Q: The target is bacterial phosphinothricin acetyltransferase: MLVRTISDEDVNSITEIYNYYISETLATFETEIIIPNDMSERISKVKSNNLPWIVAEDDFGHVIGYAYATKWRERFAYRFSVEITVYLSATSTNKGAGTSLYKALFAELKLRNMHSVIGGITLPNAASVALHEKFGMVKVAHFKEVGFKNNQWLDVGYWQGAIPH

The starting nanobody, numbered sequentially along its chain, is: EVQLVESGGGLVQAGGFLRLSCELRGSTFDDQTYAWFRQAPGKEREFVAGMGDSTEYAEFVKGRFTISRDNAKSTVYLQMSSLKPEDTAIYFCARRETVRVGVLYRAYWYWGRGTQVTVSS

Folding the sequences together gives this model.
Amino acid sequence: MLVRTISDEDVNSITEIYNYYISETLATFETEIIIPNDMSERISKVKSNNLPWIVAEDDFGHVIGYAYATKWRERFAYRFSVEITVYLSATSTNKGAGTSLYKALFAELKLRNMHSVIGGITLPNAASVALHEKFGMVKVAHFKEVGFKNNQWLDVGYWQGAIPH
Amino acid sequence: EVQLVESGGGLVQAGGFLRLSCELRGSTFDDQTYAWFRQAPGKEREFVAGMGDSTEYAEFVKGRFTISRDNAKSTVYLQMSSLKPEDTAIYFCARRETVRVGVLYRAYWYWGRGTQVTVSS
């Protein structure tokens, strides 16, 4: 397993990973699958904000997961705060892909002088909670029934941590 | 100059056999990852088999093809059996190139020129 920066060749693979979560899970509140051009625009926005988008691949170059950061809020005072996001291929059996992606993402955020990191998690999700807490993040908010997907109300929890310096 | 030179393609009847060879020239043949890909007309290039720390096969060829290597000859092989018309494609040998850049890598396939395999019904 290898972690690298995103390339244009990854867009289809990343779109397939994300569309699985749209159609088969509650982890994202999007309800309609997207096309590669939509994903390419999202990637471009992250890059235009000088924020990282990184990819994990197996020994044979198959994309097995990705992670990225987005602005926490648009107002200038928030410029050192980001939301972080990770998705893993449902077909991957590679252990520790989430850990490897977040290790690299935190290092990339440190290089960009970011301070605060925030992760939103649709609950329940023990694996995602464990990953975020492994990186020193703590739960700071719980919003009950803020999402509605697949005919059910859903909670979102927020975890917060800091980039070590 | 680094080159991957494929050979062993050709025309074969359904149910037949072929062995593709990929010779590495101009570089050290060591424990890097090597793979075979294929591309049928009008389709995107797809993974067939790979050999690195482990061996992996695409689902559509599993049990019919075997990837192997001969270090003395700097050569990777694809032994193909029980060939089907849908296996008709250009077969490419590839080597995974990786370079560390800080905490991240850059990685890409270095491609051979390809060899044509045609399976008639």

A: Every structure and binding outcome here is a prediction, with no experiment behind it.

Q: The first candidate changes the nanobody's glycine 52 to serine, threonine 98 to valine and valine 101 to isoleucine. Gly52 in CDR2 grazes target Phe60; in CDR3, Thr98 rests on target Leu2 and Val101 has no lasting contact. Would it improve on the starting template?

A: No, the predicted change is lateral, so the template stays. Ser52 lies against target Asp59 and Phe60 and hydrogen-bonds to Asp59, while Val98 keeps target Leu2 and Ile101 stays free. The added contacts bring no evident net gain.

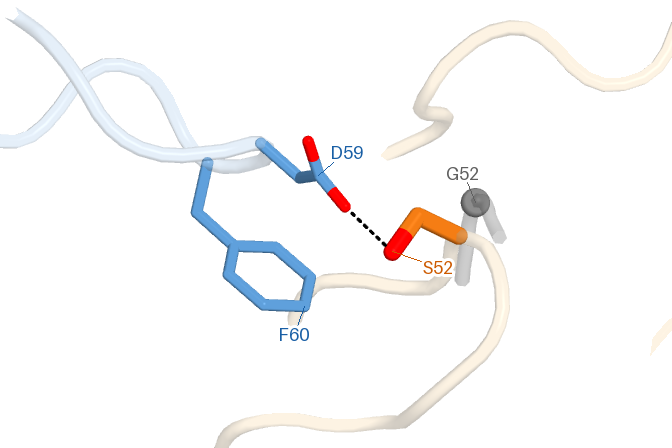
Glycine 52 to serine beside target Asp59 and Phe60, with the old residue gray, the new orange and the target blue. Here and below, any dashes link polar atoms that lie close in one sampled model; the text follows the consensus of the predictions, so the two can differ.

Q: How does glutamate 56 to valine with leucine 104 to threonine bind? Glu56 in CDR2 touches target Phe60, hydrogen-bonds to His62 and sits near the like-charged Asp58. Leu104 in CDR3 nestles among target Val3, Arg4, Thr5, Ile54 and Glu108.

A: It is predicted to bind more weakly than the template, with no reliable placement. Smaller, polar threonine may fill leucine's niche poorly, though either mutation could be responsible.

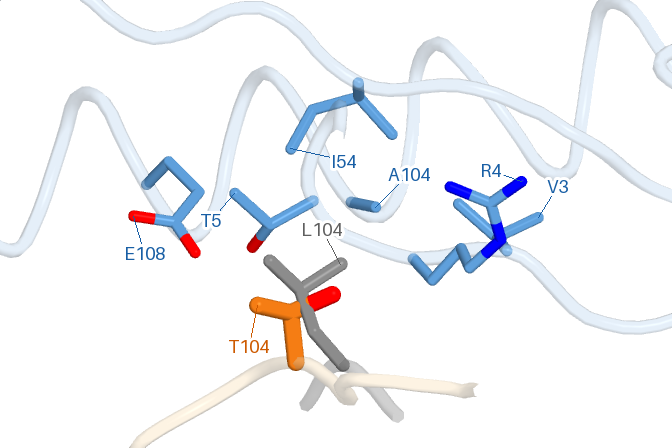
Leucine 104 to threonine among target Val3, Arg4, Thr5, Ile54 and Glu108.

Q: How do aspartate 53 to alanine and arginine 96 to tyrosine affect the bound state? Asp53 in CDR2 lies near target Asp59. Arg96 in CDR3 forms a salt bridge with target Glu57, close to target Arg4.

A: The modelled bound state is greatly destabilised, and its geometry is uncertain. Losing the salt bridge plausibly outweighs any relief from like-charge repulsion.

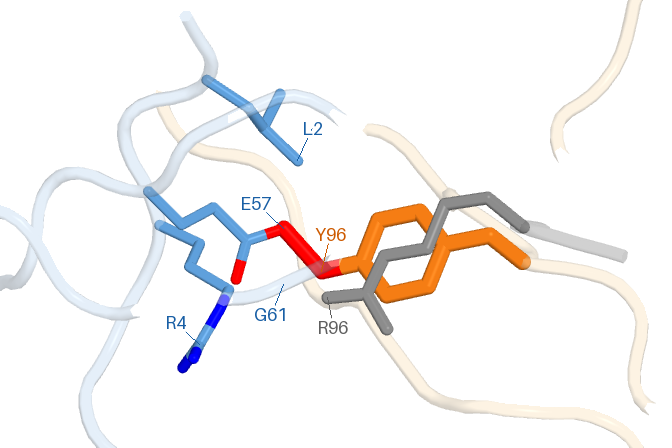
Arginine 96 to tyrosine near target Arg4 and Glu57.

Q: What is expected from serine 54 to glycine, glutamate 56 to aspartate and leucine 104 to alanine? Ser54 in CDR2 brushes target Phe60, Glu56 meets target Phe60 and His62, and Leu104 fills its niche.

A: Binding is likely much impaired, and no dependable pose emerges. Alanine removes most of leucine's nonpolar surface, and the shorter aspartate may not reach target His62.

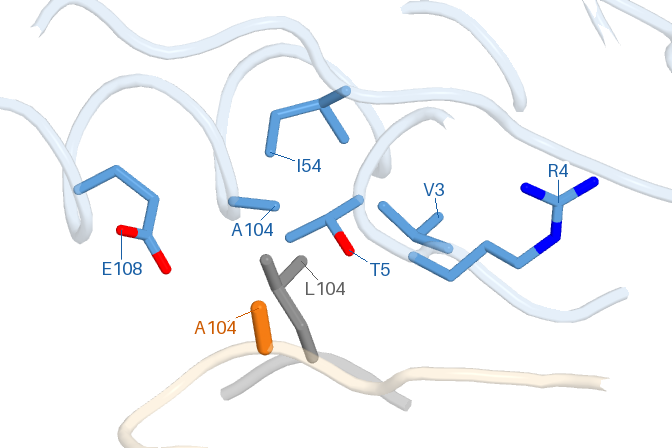
Leucine 104 to alanine among target Val3, Ile54 and Glu108.

Q: Would aspartate 53 to phenylalanine, threonine 55 to alanine and tyrosine 105 to aspartate improve the template? Asp53 neighbours target Asp59, and Thr55 skims target Phe60. Tyr105 in CDR3 leans on target Leu2 and shares a backbone hydrogen bond with target Val3.

A: No, a large setback is predicted, with contacts too uncertain to read. Charged aspartate probably makes a poor partner for that leucine, although the CDR2 mutations may contribute.

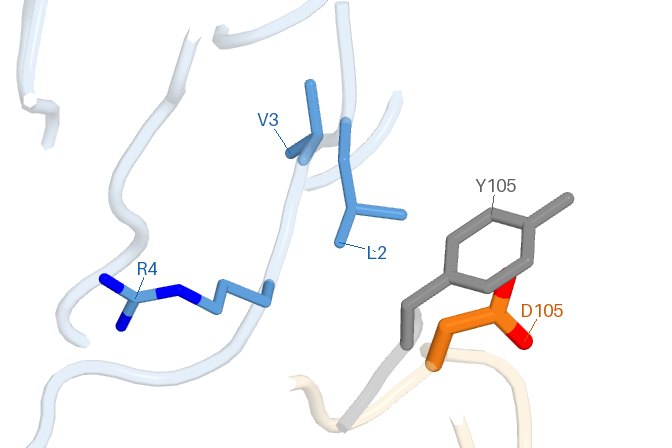
Tyrosine 105 to aspartate beside target Leu2, Val3 and Arg4.

Q: Describe binding with tyrosine 105 to arginine and tryptophan 109 to phenylalanine. These CDR3 aromatics cover target Leu2 and Phe60, respectively.

A: Predicted binding is far weaker than the template's, without a convincing pose. A charge beside leucine and a smaller ring against phenylalanine could each erode hydrophobic packing.

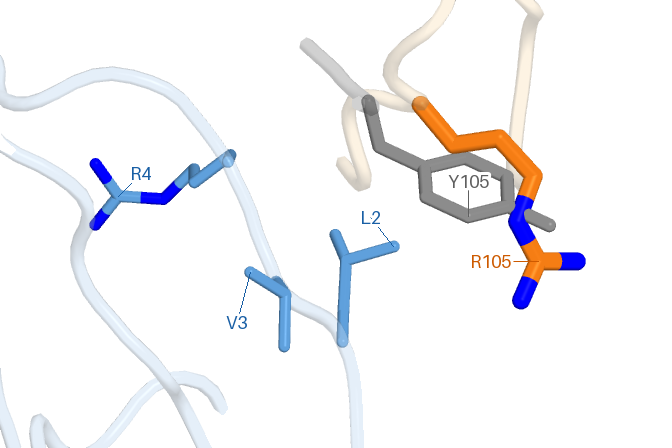
Tyrosine 105 to arginine beside target Leu2, Val3 and Arg4.

Q: What do glutamate 56 to lysine and tryptophan 109 to valine do to the bound state? Both original residues touch target Phe60, with Glu56 also near target Asp58 and His62.

A: It is strongly destabilised in the prediction, and no clear arrangement appears. Lysine ought to suit the nearby acid, so suspicion falls on losing tryptophan's broad ring, though this pair cannot establish that.

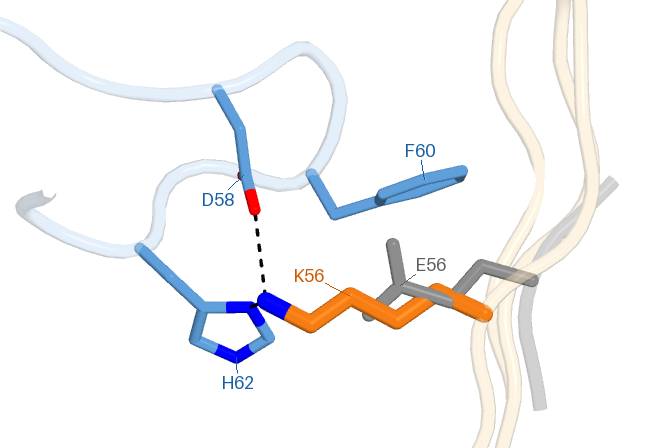
Glutamate 56 to lysine near target Asp58, Phe60 and His62.

Q: What is the outlook for glutamate 56 to methionine, valine 103 to tyrosine and tryptophan 109 to leucine? Glu56 and Trp109 share target Phe60, while Val103 in CDR3 meets Ala107 on a target helix.

A: Binding is likely far poorer, with the nanobody's position unresolved. Leucine may not replace the aromatic surface, and tyrosine may crowd the helix.

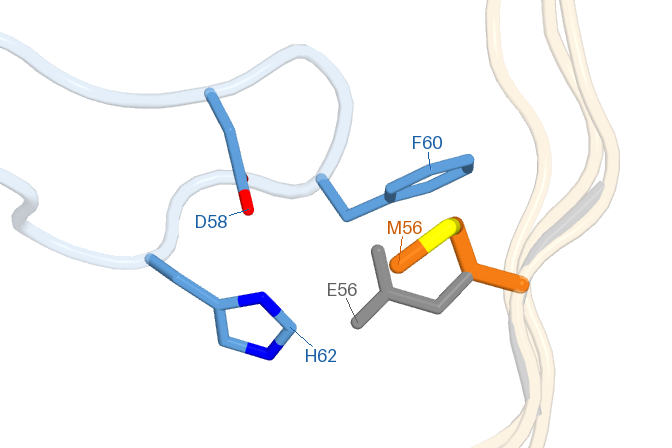
Glutamate 56 to methionine, overlaid on the template's pose, near target Asp58, Phe60 and His62.

Q: Would tyrosine 34 to phenylalanine, glycine 52 to serine and glutamate 56 to lysine be an improvement? Tyr34 in CDR1 has no persistent contact, Gly52 grazes target Phe60, and Glu56 sits by target Asp58, Phe60 and His62.

A: Yes, a large predicted improvement, and this becomes the template. Lys56 forms a salt bridge with target Asp58, touches Phe60 and His62, and keeps the His62 hydrogen bond. Ser52 hydrogen-bonds to target Asp59, binder Asp53 no longer sits close to that acid, and Phe34 brushes target Phe60.

Turning repulsion into attraction is a plausible reason, but no mutation is isolated. Ser52 appears earlier without a net gain, and Lys56 in a much poorer candidate lacking Trp109, so context seems to matter.

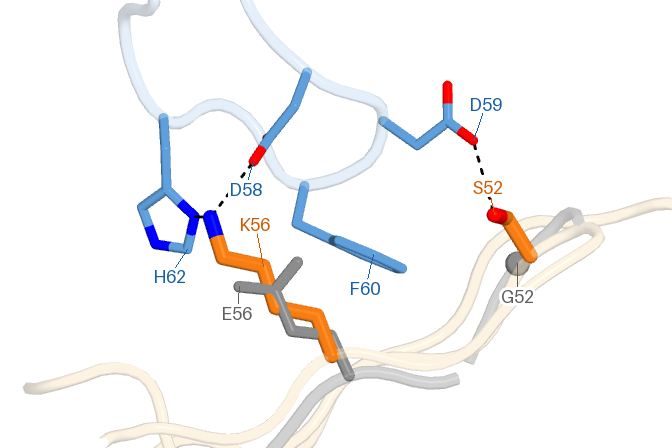
Glutamate 56 to lysine and glycine 52 to serine beside target Asp58, Asp59, Phe60 and His62.

Q: How does methionine 51 to valine with tryptophan 109 to histidine compare? Met51 in CDR2 only skims target Phe60, whereas Trp109 presses against it.

A: It is predicted to bind more weakly than the new template. Val51 still skims Phe60, but His109 holds no steady contact and the nanobody shifts. Binder Arg96 now meets Phe60 and binder Tyr108 hydrogen-bonds to its backbone, while Thr98 loses target Leu2 and Leu104 loses target Val3 and Arg4. This suggests the large ring helps position CDR3.

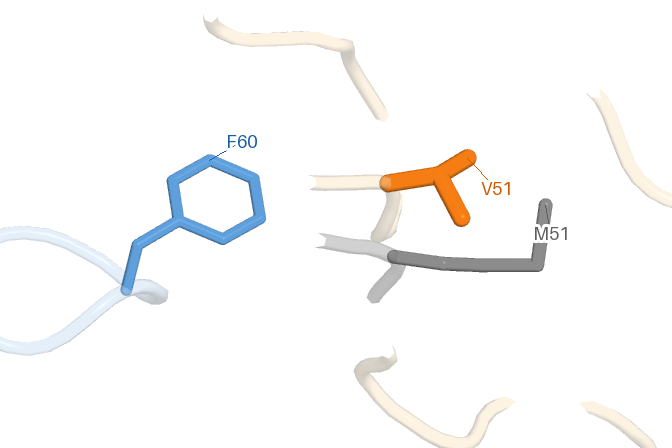
Methionine 51 to valine beside target Phe60.

Q: How does the bound state respond to lysine 56 to phenylalanine, valine 103 to glutamine and tyrosine 105 to valine? Their target partners include Asp58, Ala107 and Leu2, respectively.

A: The computed complex is greatly destabilised and its contacts unclear. Phenylalanine cannot keep the salt bridge, and both CDR3 mutations may loosen nonpolar packing.

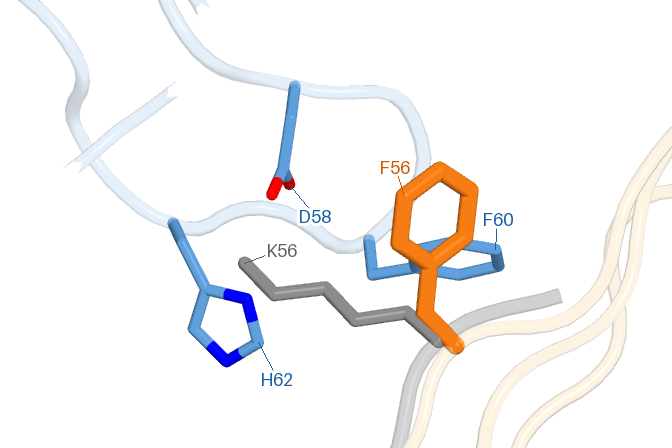
Lysine 56 to phenylalanine, overlaid on the template's pose, near target Asp58, Phe60 and His62.

Q: What should follow from serine 52 to lysine, arginine 96 to isoleucine and tyrosine 105 to arginine? The originals engage target Asp59, Glu57 and Leu2, in that order.

A: Binding is likely severely impaired, with no trustworthy pose. The lost Glu57 salt bridge and tyrosine ring could both matter, and lysine may be too long for position 52.

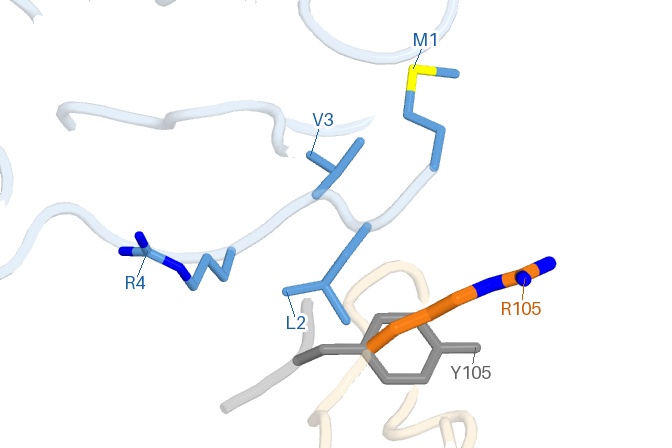
Tyrosine 105 to arginine near target Met1, Leu2, Val3 and Arg4.

Q: Would glycine 50 to glutamate, valine 103 to tryptophan and leucine 104 to arginine help? Gly50 in CDR2 lightly touches target Phe60, Val103 meets the target helix, and Leu104 sits against target Val3 and Ile54.

A: No, the prediction is a major setback, with no settled placement. All three add bulk and two add charge near nonpolar target residues, so crowding or charge burial may be responsible.

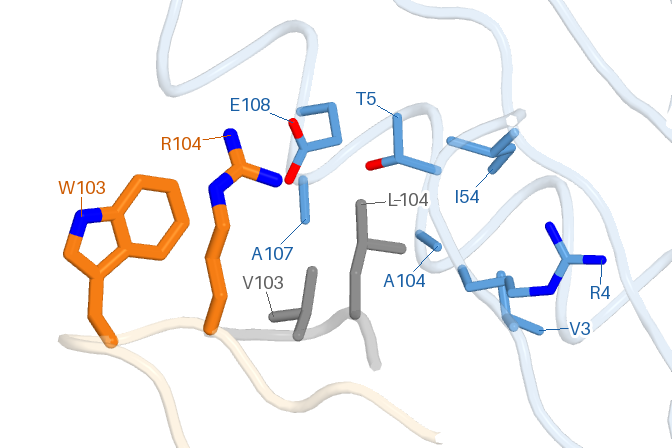
Leucine 104 to arginine and valine 103 to tryptophan, overlaid on the template's pose, near target Val3, Ile54, Ala107 and Glu108.

Q: How does arginine 96 to leucine with leucine 104 to isoleucine bind? Arg96 pairs with target Glu57, and Leu104 occupies the niche by target Ile54.

A: Far more weakly than the template, by prediction, and its pose is doubtful. The missing salt bridge is a natural suspect, but isoleucine's different branching may also fit badly.

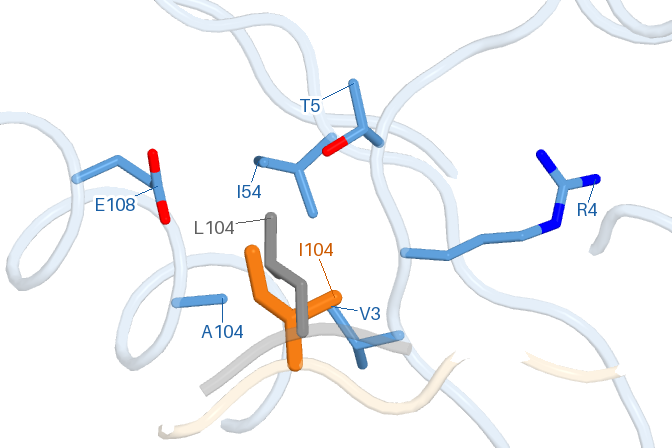
Leucine 104 to isoleucine among target Val3, Arg4, Ile54 and Glu108.

Q: How would you characterise the bound state after arginine 106 to lysine and alanine 107 to glycine? In CDR3, Arg106 has no regular partner, and Ala107 grazes target Leu2 and Glu57.

A: It is predicted to be stabilised, and this candidate becomes the template. Lys106 just reaches target Leu2, while Gly107 keeps alanine's faint contacts. These small differences do not explain the gain.

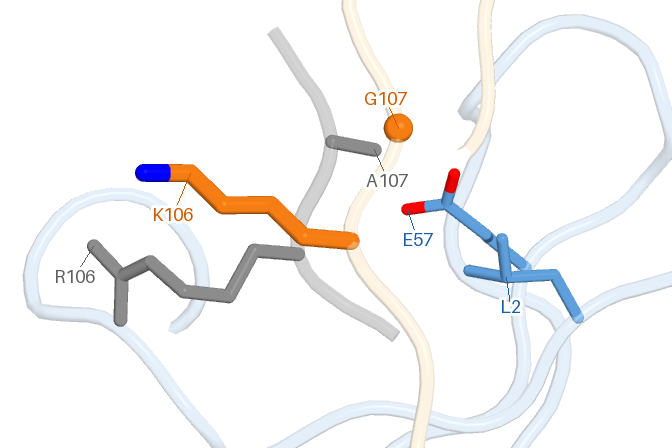
Alanine 107 to glycine and arginine 106 to lysine near target Leu2 and Glu57.

Q: What is expected of lysine 56 to leucine, lysine 106 to aspartate and glycine 107 to arginine? Lys56 pairs with target Asp58, the other two brush target Leu2, and Gly107 also skims target Glu57.

A: Binding is likely much worse, and the interface cannot be placed reliably. Leucine forfeits the salt bridge, and the altered charges and bulk may disturb CDR3.

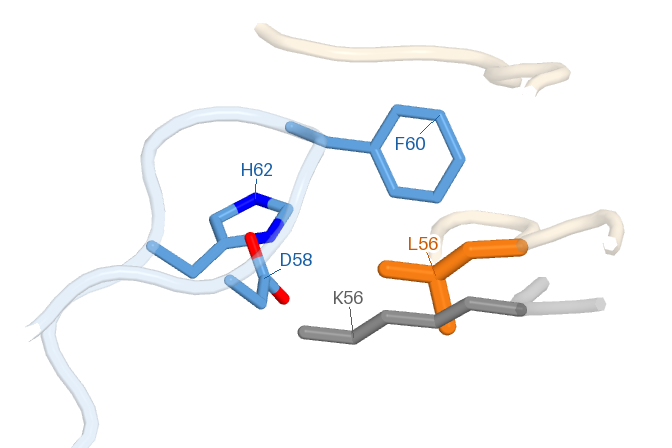
Lysine 56 to leucine near target Asp58, Phe60 and His62.

Q: Would serine 52 to leucine with tyrosine 105 to histidine improve the template? Ser52 hydrogen-bonds to target Asp59, and Tyr105 lies along target Leu2 and Val3.

A: No, it is a large predicted setback, lacking a credible pose. Leucine has no hydroxyl for that hydrogen bond, and smaller, more polar histidine may cover Leu2 less well.

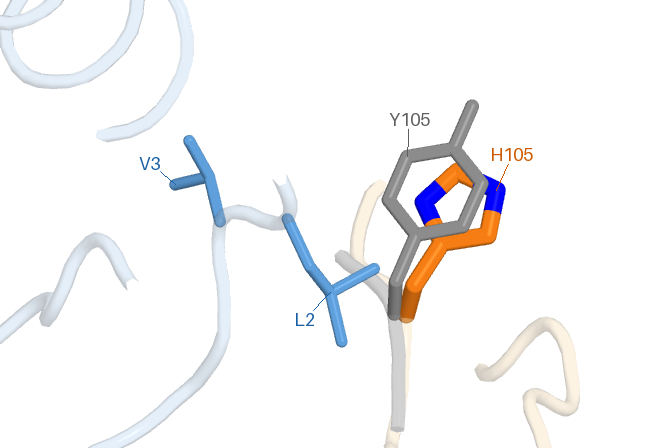
Tyrosine 105 to histidine beside target Leu2 and Val3.

Q: Which design comes out best?

A: It carries tyrosine 34 to phenylalanine, glycine 52 to serine, glutamate 56 to lysine, arginine 106 to lysine and alanine 107 to glycine. Its predicted binding is far better than the start's, with moderate confidence in the interface. Its sequence is: EVQLVESGGGLVQAGGFLRLSCELRGSTFDDQTFAWFRQAPGKEREFVAGMSDSTKYAEFVKGRFTISRDNAKSTVYLQMSSLKPEDTAIYFCARRETVRVGVLYKGYWYWGRGTQVTVSS

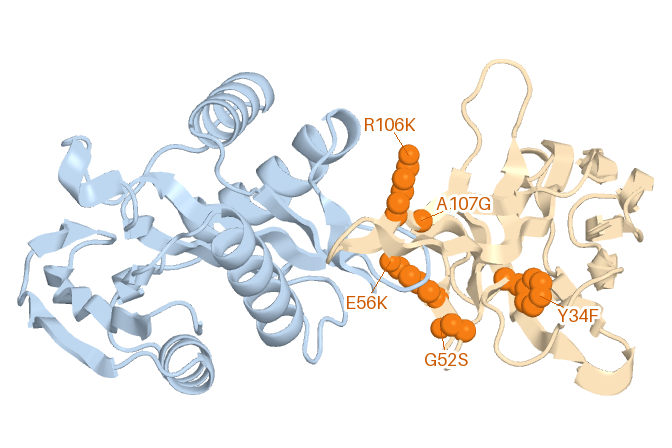
The whole final complex, with the target pale blue, the nanobody pale orange and side chains differing from the start as orange spheres.

Q: What does this target want from a binder?

A: The predictions favour complementing the target's acidic stretch: positive side chains at binder positions 96 and 56 for Glu57 and Asp58, and a small hydrogen-bond donor at 52 for Asp59. They also favour surrounding target Phe60 with binder Thr33, framework Phe47 and a large aromatic, Trp109.

Elsewhere, they favour keeping CDR3's nonpolar contacts: compact Val103 against the target helix, Leu104 in the niche by target Val3 and Ile54, and Tyr105 on target Leu2, with its backbone bonded to Val3. Position 98 appears to accept threonine or valine.

They argue against shrinking Trp109, removing Arg96's charge, enlarging Val103, or replacing Leu104 or Tyr105. Every candidate doing so fares worse, although each carries several mutations, so the individual preferences remain inferences.